Scientist: The target is the phage virion morphogenesis protein from Candidatus Accumulibacter.

Target sequence: MITIQIEGPDIAAALQRLASSLARPGPVMPVVAGILHDAVMENFAQSGRPRWQALKPATLAYKRKHGYGDQILIRRGGGQSLLSSITPQADDHSASVGTNVVYAAIHQFGGKIEMPARSQQAYFKQAKDGTVGNRFVQKRRSNFAQWHTRGAHTIEMPARPFLKLTEADEAKIARKLLEYLAGRLRG

Starting minibinder sequence: DELRRRLRRVRGDDGGNDDSYRYVYEDDDGNPMIFLVILQLLNELMKQINESKYYSKKEKKKLRKKVKKIMRDAFGDNYDFYEDLQ

Structure prediction before any mutation:
């Protein structure tokens, strides 16, 4: 419940200021972006809200042996930079938090990983005449077939959503937006 | 969790492994959180207009019309939701 007290003669002026603020919400967007960033950081700190699937015992033992800690999504080989890659952004009409780390999606959504081990490397050899195109498939097909004989396997990755807000986070954003707009009404 | 469509896939410019994901909060017509905040605020202002002892009945009508105009300007096609709350 929000209660705003405006003196009678000031309601008309307050409505004009509100109309102006609704057209230009930009000043509040950096605050919202900070709330988004904090919410994502809290997801990492608590290993999910609600809590993510636990690490398998062997994975946990490996991390402890190497001094990596026991936090989920901070892994050698894959998760090391995910936490530090999370950045907030804001412009005149939006706020966001996110990451450009390529492996973020499989952790955010979960999924199946097909394990064809070496299917991409020798795609390109530049010919001396600049003609390249009709080449990579043939050389890579040979290597590709060898890796298929390894018994390609599917690894299931559980979803561990980190780009996610709780209801409390959403209420905090709503409250800050209302505080901004209410402040504009008091002028 | 009720947050459905806040995740946005942002395309990179290098092709294969360039997608990024951002949780986005926007002020446009499709952002229900901004809509709810504005609606809550306008409902409170409407209540204060209706209960005011400083304005005549004619002045209250003019102020209510201004609130409706702000609603139409801010929400476009979504303002019917506010009209149904009276």
């Amino acid at each position: 419940m929000i209660t705003i007290q405006i003196e009678g003669p000031d309601i008309a002026a307050a409505l004009q200021r509100l109309a102006s603020s609704l057209a230009r919400p930009g000043p509040v967007m950096p605050v919202v972006a900070g709330i988004l960033h904090d919410a994502v950081m809290e997801n990492f700190a608590q290993s999910g809200r609600p809590r993510w699937q636990a690490l398998k015992p062997a994975t946990l033992a490996y991390k402890r042996k190497h001094g990596y800690g026991d936090q989920i999504l901070i892994r050698r080989g894959g998760g090391q930079s995910l936490l530090s890659s999370i950045t907030p952004q804001a412009d005149d009409h939006s706020a966001s938090v996110g990451t450009n780390v390529v492996y973020a999606a499989i952790h955010q959504f979960g999924g199946k990983i097909e394990m064809p081990a070496r299917s991409q490397q020798a795609y390109f050899k530049q010919a001396k005449d600049g003609t390249v195109g009709n080449r990579f498939v043939q050389k890579r097909r040979s290597n590709f077939a060898q890796w298929h004989t390894r018994g390609a396997h599917t690894i299931e990755m559980p979803a561990r959503p980190f780009l996610k807000l709780t209801e409390a986070d959403e209420a905090k954003i709503a409250r800050k937006l209302l505080e901004y707009l209410a402040g504009r009404l008091r002028g | 969790d009720e947050l459905r469509r806040r995740l946005r896939r942002v395309r990179g410019d290098d092709g294969g492994n360039d997608d990024s994901y951002r949780y986005v909060y926007e002020d446009d017509d499709g952002n229900p959180m901004i809509f709810l905040v504005i609606l809550q605020l306008l409902n409170e202002l409407m209540k204060q207009i209706n209960e005011s002892k400083y304005y005549s009945k004619k002045e209250k009508k003019k102020l209510r019309k201004k609130v409706k105009k702000i609603m139409r300007d801010a929400f476009g096609d979504n303002y019917d939701f506010y009209e149904d709350l009276q």

Colleague: All structures and effects on binding described here are computed predictions, not laboratory measurements.

Scientist: The first step is D29P, in a binder loop. How does it fare?

Colleague: It ranks higher than the start and becomes the incumbent, the design that the next change builds on. Neither aspartate nor proline makes a lasting contact with the target, so contacts don't explain the gain. Proline restricts the backbone and may steady the loop.

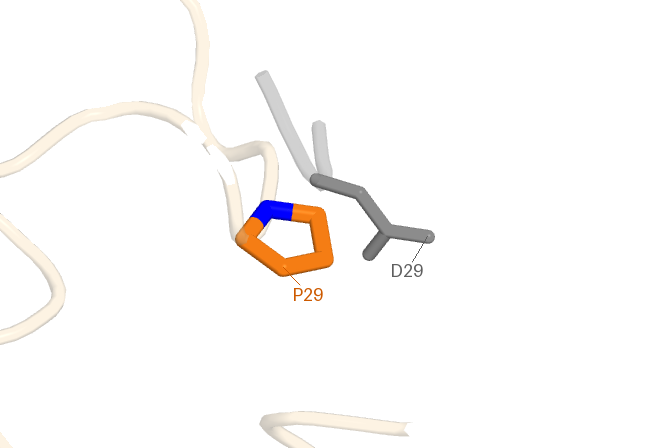
D29P, with the old side chain gray and the new one orange; target residues, blue in close-ups, are too distant to appear here. Dashes in these pictures mark polar contacts in a single prediction; the discussion ignores those that don't recur across predictions.

Scientist: What about I38T, in the binder's second helix?

Colleague: That ranks higher and is kept. Threonine rests against target L22, as isoleucine does. Elsewhere, binder M33 now meets target L177, and binder L42 meets target L18. The smaller side chain may let the helix settle better against these leucines.

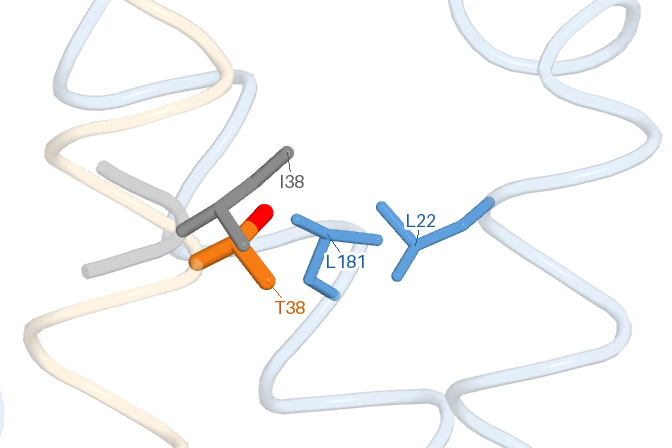
I38T beside target L22 and L181.

Scientist: And D27A, in the loop after the binder's second strand?

Colleague: The ranking is about the same, so D27 stays. Both residues touch target P25 and form a backbone hydrogen bond with target H93, which needs no particular side chain. Alanine trades packing against H93 for target M29, while binder Y25 loses its own contact with M29.

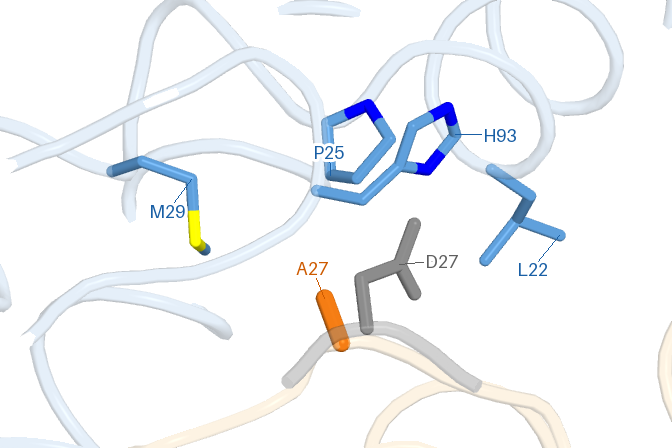
D27A with target L22, P25, M29 and H93.

Scientist: What does L3Y do in the binder's first helix?

Colleague: It comes out level with the incumbent and isn't kept. Leucine only grazes target L165, whereas tyrosine lies against target P161 and K164. Binder D18 also reaches target V102, but binder Y21 loses its backbone hydrogen bond to target T99. The gains and the loss may cancel.

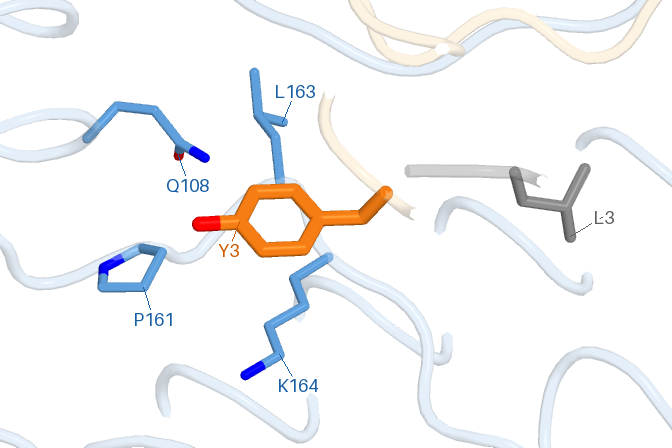
L3Y, with the old binder laid onto the new pose, near target Q108, P161, L163 and K164.

Scientist: Back in the second helix, how does T38Y compare?

Colleague: It ranks lower, so threonine remains. Tyrosine keeps target L22 and adds target L181, but binder M33 parts from target L177 and binder L45 from target I6. With threonine ahead of both isoleucine and tyrosine, a reasonable inference is that bulk here disturbs how the rest of the helix sits.

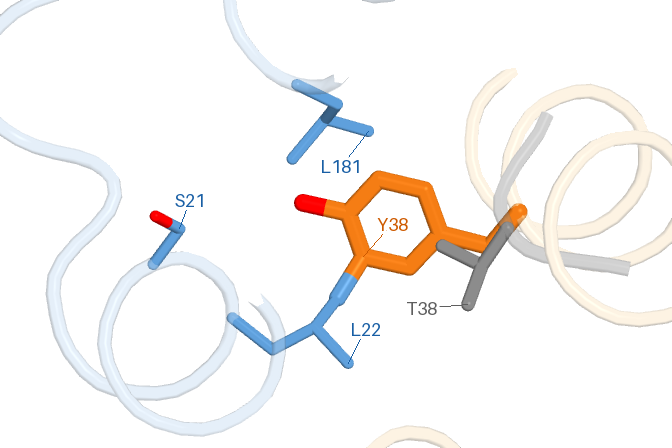
T38Y with target S21, L22 and L181.

Scientist: R22K keeps a positive charge in the binder's second strand. What happens?

Colleague: The design ranks lower, and R22 is retained. Arginine stretches along target Q89, S96, V97 and G98, hydrogen bonding to S96 and the backbone of target T87. Lysine still touches S96 and G98, but exchanges those bonds for one to Q89. Arginine's broad, flat tip probably bridges these target strands in a way that lysine's amine cannot.

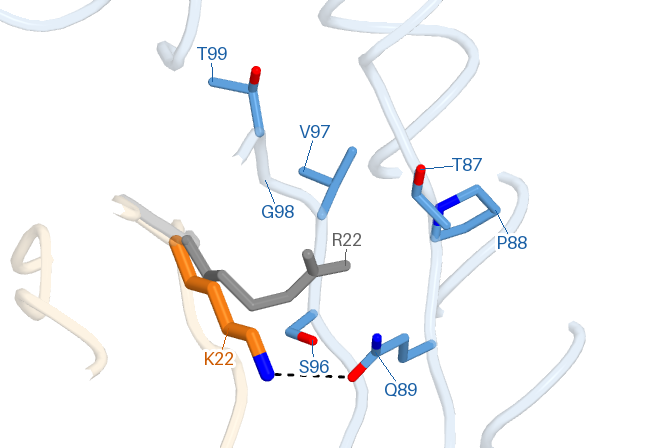
R22K against target T87 to Q89 and S96 to T99.

Scientist: And S20G, earlier in that strand?

Colleague: There is no real change in rank, so serine stays. It sits against target N100, while glycine only brushes target T99, N100 and V101. The serine side chain seems to contribute little.

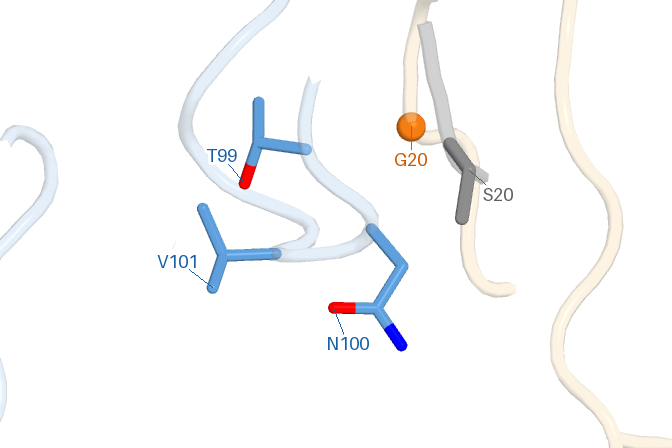
S20G near target T99, N100 and V101.

Scientist: How does the binder's first helix take L3N?

Colleague: It ties with the incumbent and is set aside. In place of leucine's faint touch on target L165, asparagine hydrogen bonds to that residue's backbone and leans on target K164. Such a bond may gain little, since it generally replaces bonds to water.

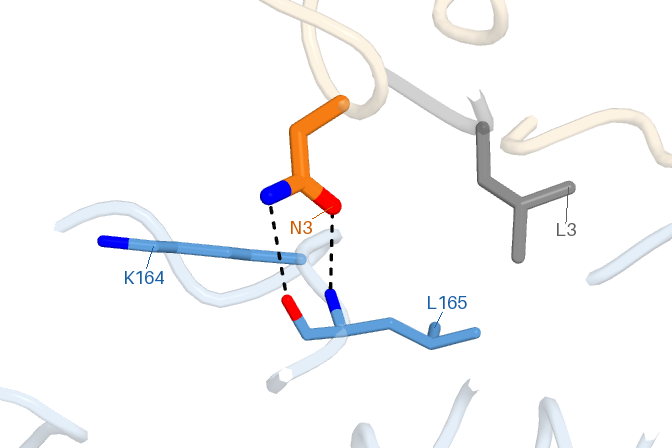
L3N beside target K164 and L165, with the old binder superimposed on the new pose.

Scientist: What comes of L41V, in the second helix?

Colleague: Valine ranks lower, so leucine is kept. Binder L41 nestles among target I4, L178, L181 and A182. Valine holds on to I4 and L181, but swaps the others for target L18 and L185. Its shorter, branched side chain may fill this hydrophobic patch less well, and valine is also less suited to a helix.

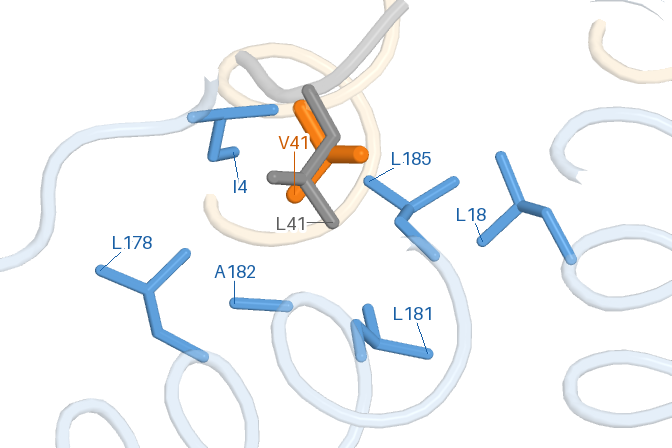
L41V among target I4, L18, L178, L181, A182 and L185.

Scientist: And next door, L42F?

Colleague: That ranks about even, leaving L42 in place. Leucine touches target L18, while phenylalanine finds no stable partner. Contacts shift around it: binder I34, L41 and E44 gain target L177, L185 and I4 respectively, while binder Y25 loses target I173 and binder L45 loses target I6. The packing seems to be redistributed without net benefit.

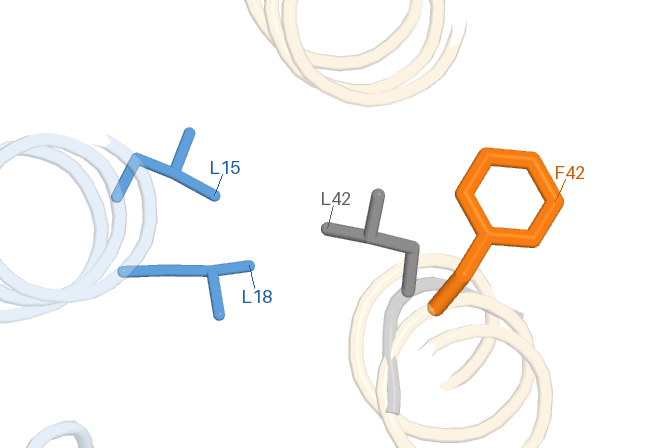
L42F with target L15 and L18.

Scientist: How about M33I, near the start of that helix?

Colleague: It ranks higher and joins the incumbent. Isoleucine keeps methionine's contacts with target E170, I173 and A174 and gives up target L177, so the contacts alone don't account for the result. Perhaps a less flexible hydrophobic side chain costs less to fix against this target helix.

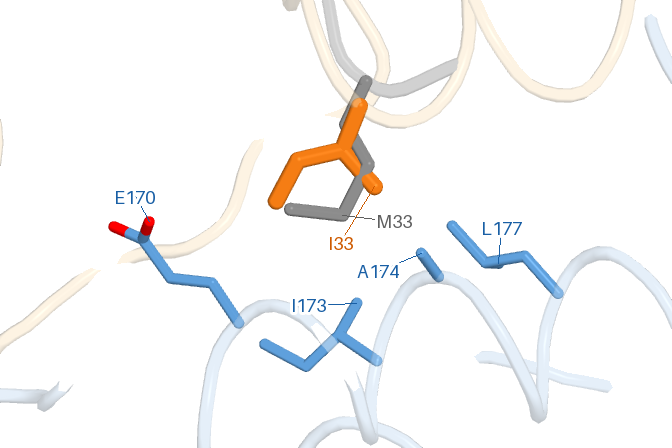
M33I facing target E170, I173, A174 and L177.

Scientist: What does L3Q do in the first helix?

Colleague: The rank hardly moves, and L3 stays. In this incumbent, leucine has no persistent target contact. Glutamine touches target L165 and hydrogen bonds to its backbone, while binder R4 loses target F109. Tyrosine, asparagine and glutamine all add contacts here without advantage, which suggests a tolerant position.

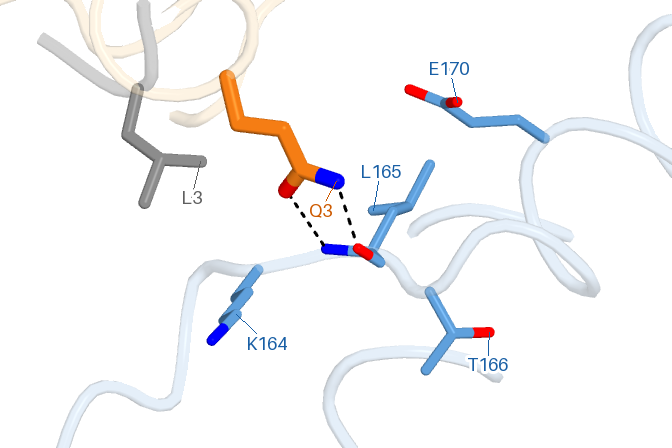
L3Q near target K164, L165, T166 and E170.

Scientist: The next step is Y23L/Q48N, in the binder's second strand and second helix. Where does it land?

Colleague: The pair ranks higher, and both changes carry forward. Binder L23 preserves tyrosine's backbone hydrogen bond with target V97 and its contacts with target L163 and L165. It loses target L36 but now presses against V97 and target K164, a largely nonpolar setting that should suit leucine. Binder N48 keeps glutamine's hydrogen bonds to the backbone of target I4 and I6, and its shorter side chain also touches target I11. Neither change appears alone, so the credit can't be assigned to either.

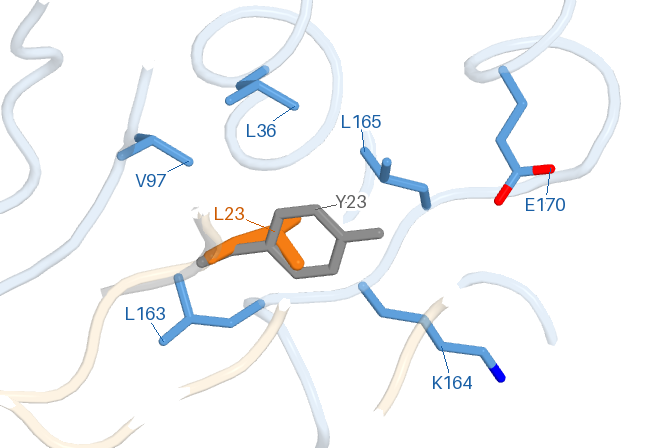
Y23L with target L36, V97, L163, K164, L165 and E170.

Scientist: Returning to the binder loop, what about D27V?

Colleague: This one ranks lower and is dropped. Like alanine, valine keeps target P25 and the backbone bond to target H93, and takes over binder Y25's contact with target M29. Since alanine is neutral, that exchange alone is an unlikely cause. With valine, binder I34 also loses target L22, so its branched shape may strain the loop, although the two changes are made on different incumbents.

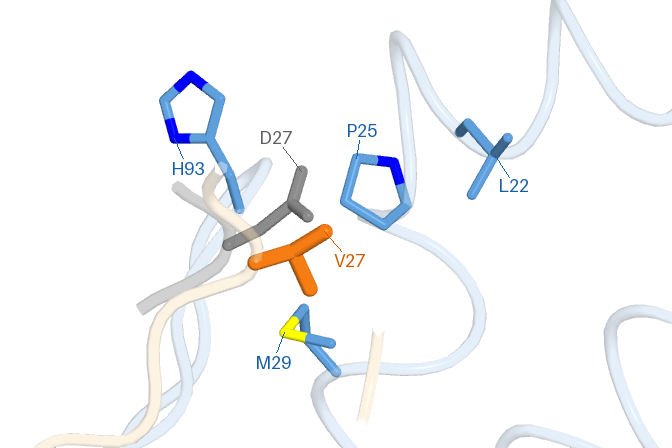
D27V beside target L22, P25, M29 and H93.

Scientist: And D28G, in the same loop?

Colleague: It ranks alongside the incumbent, so D28 remains. Neither residue engages the target consistently. Binder E44 picks up target I4, with no evident benefit.

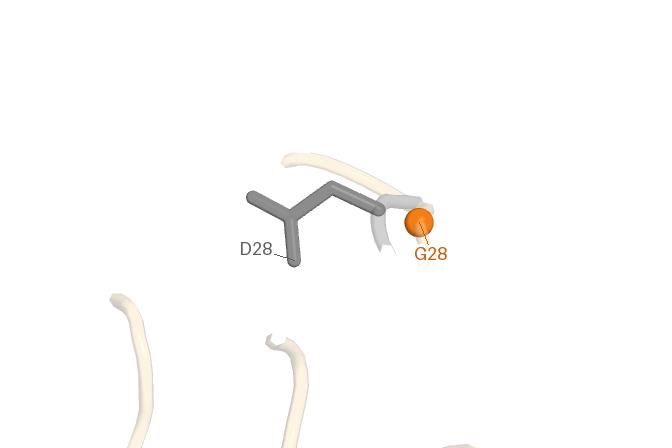
D28G, with no target residue near enough to be drawn.

Scientist: Which design is best overall?

Colleague: The one carrying Y23L/D29P/M33I/I38T/Q48N. It ranks far higher than the start, and its interface is predicted with confidence.

Final sequence: DELRRRLRRVRGDDGGNDDSYRLVYEDDPGNPIIFLVTLQLLNELMKNINESKYYSKKEKKKLRKKVKKIMRDAFGDNYDFYEDLQ

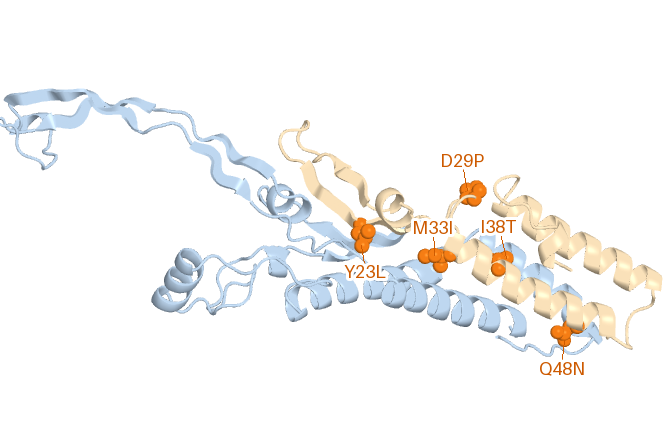
The final complex, with the target pale blue, the binder pale orange and the side chains that differ from the start as orange spheres.

Scientist: So what does this target want from a binder?

Colleague: The predictions favor a strand that pairs with the target's own, with binder Y21, L23 and Y25 making backbone hydrogen bonds to target T99, V97 and A95. Within it, arginine is preferred to lysine at binder position 22, where it reaches target T87 and S96.

They also favor a largely hydrophobic helix face: isoleucine at binder position 33 against target A174, a compact threonine at 38 against target L22, and leucine at 41 against target L178, L181 and A182. An amide at binder position 48 bonds to the backbone of target I4 and I6, with asparagine favored in combination with binder L23. Proline is preferred at loop position 29, even without a target contact.

The binder changes to avoid are tyrosine at 38, lysine at 22 and valine at 27 or 41. The substitutions at 3, 20, 28 and 42 make little predicted difference, and extra contacts alone are no assurance of a higher rank.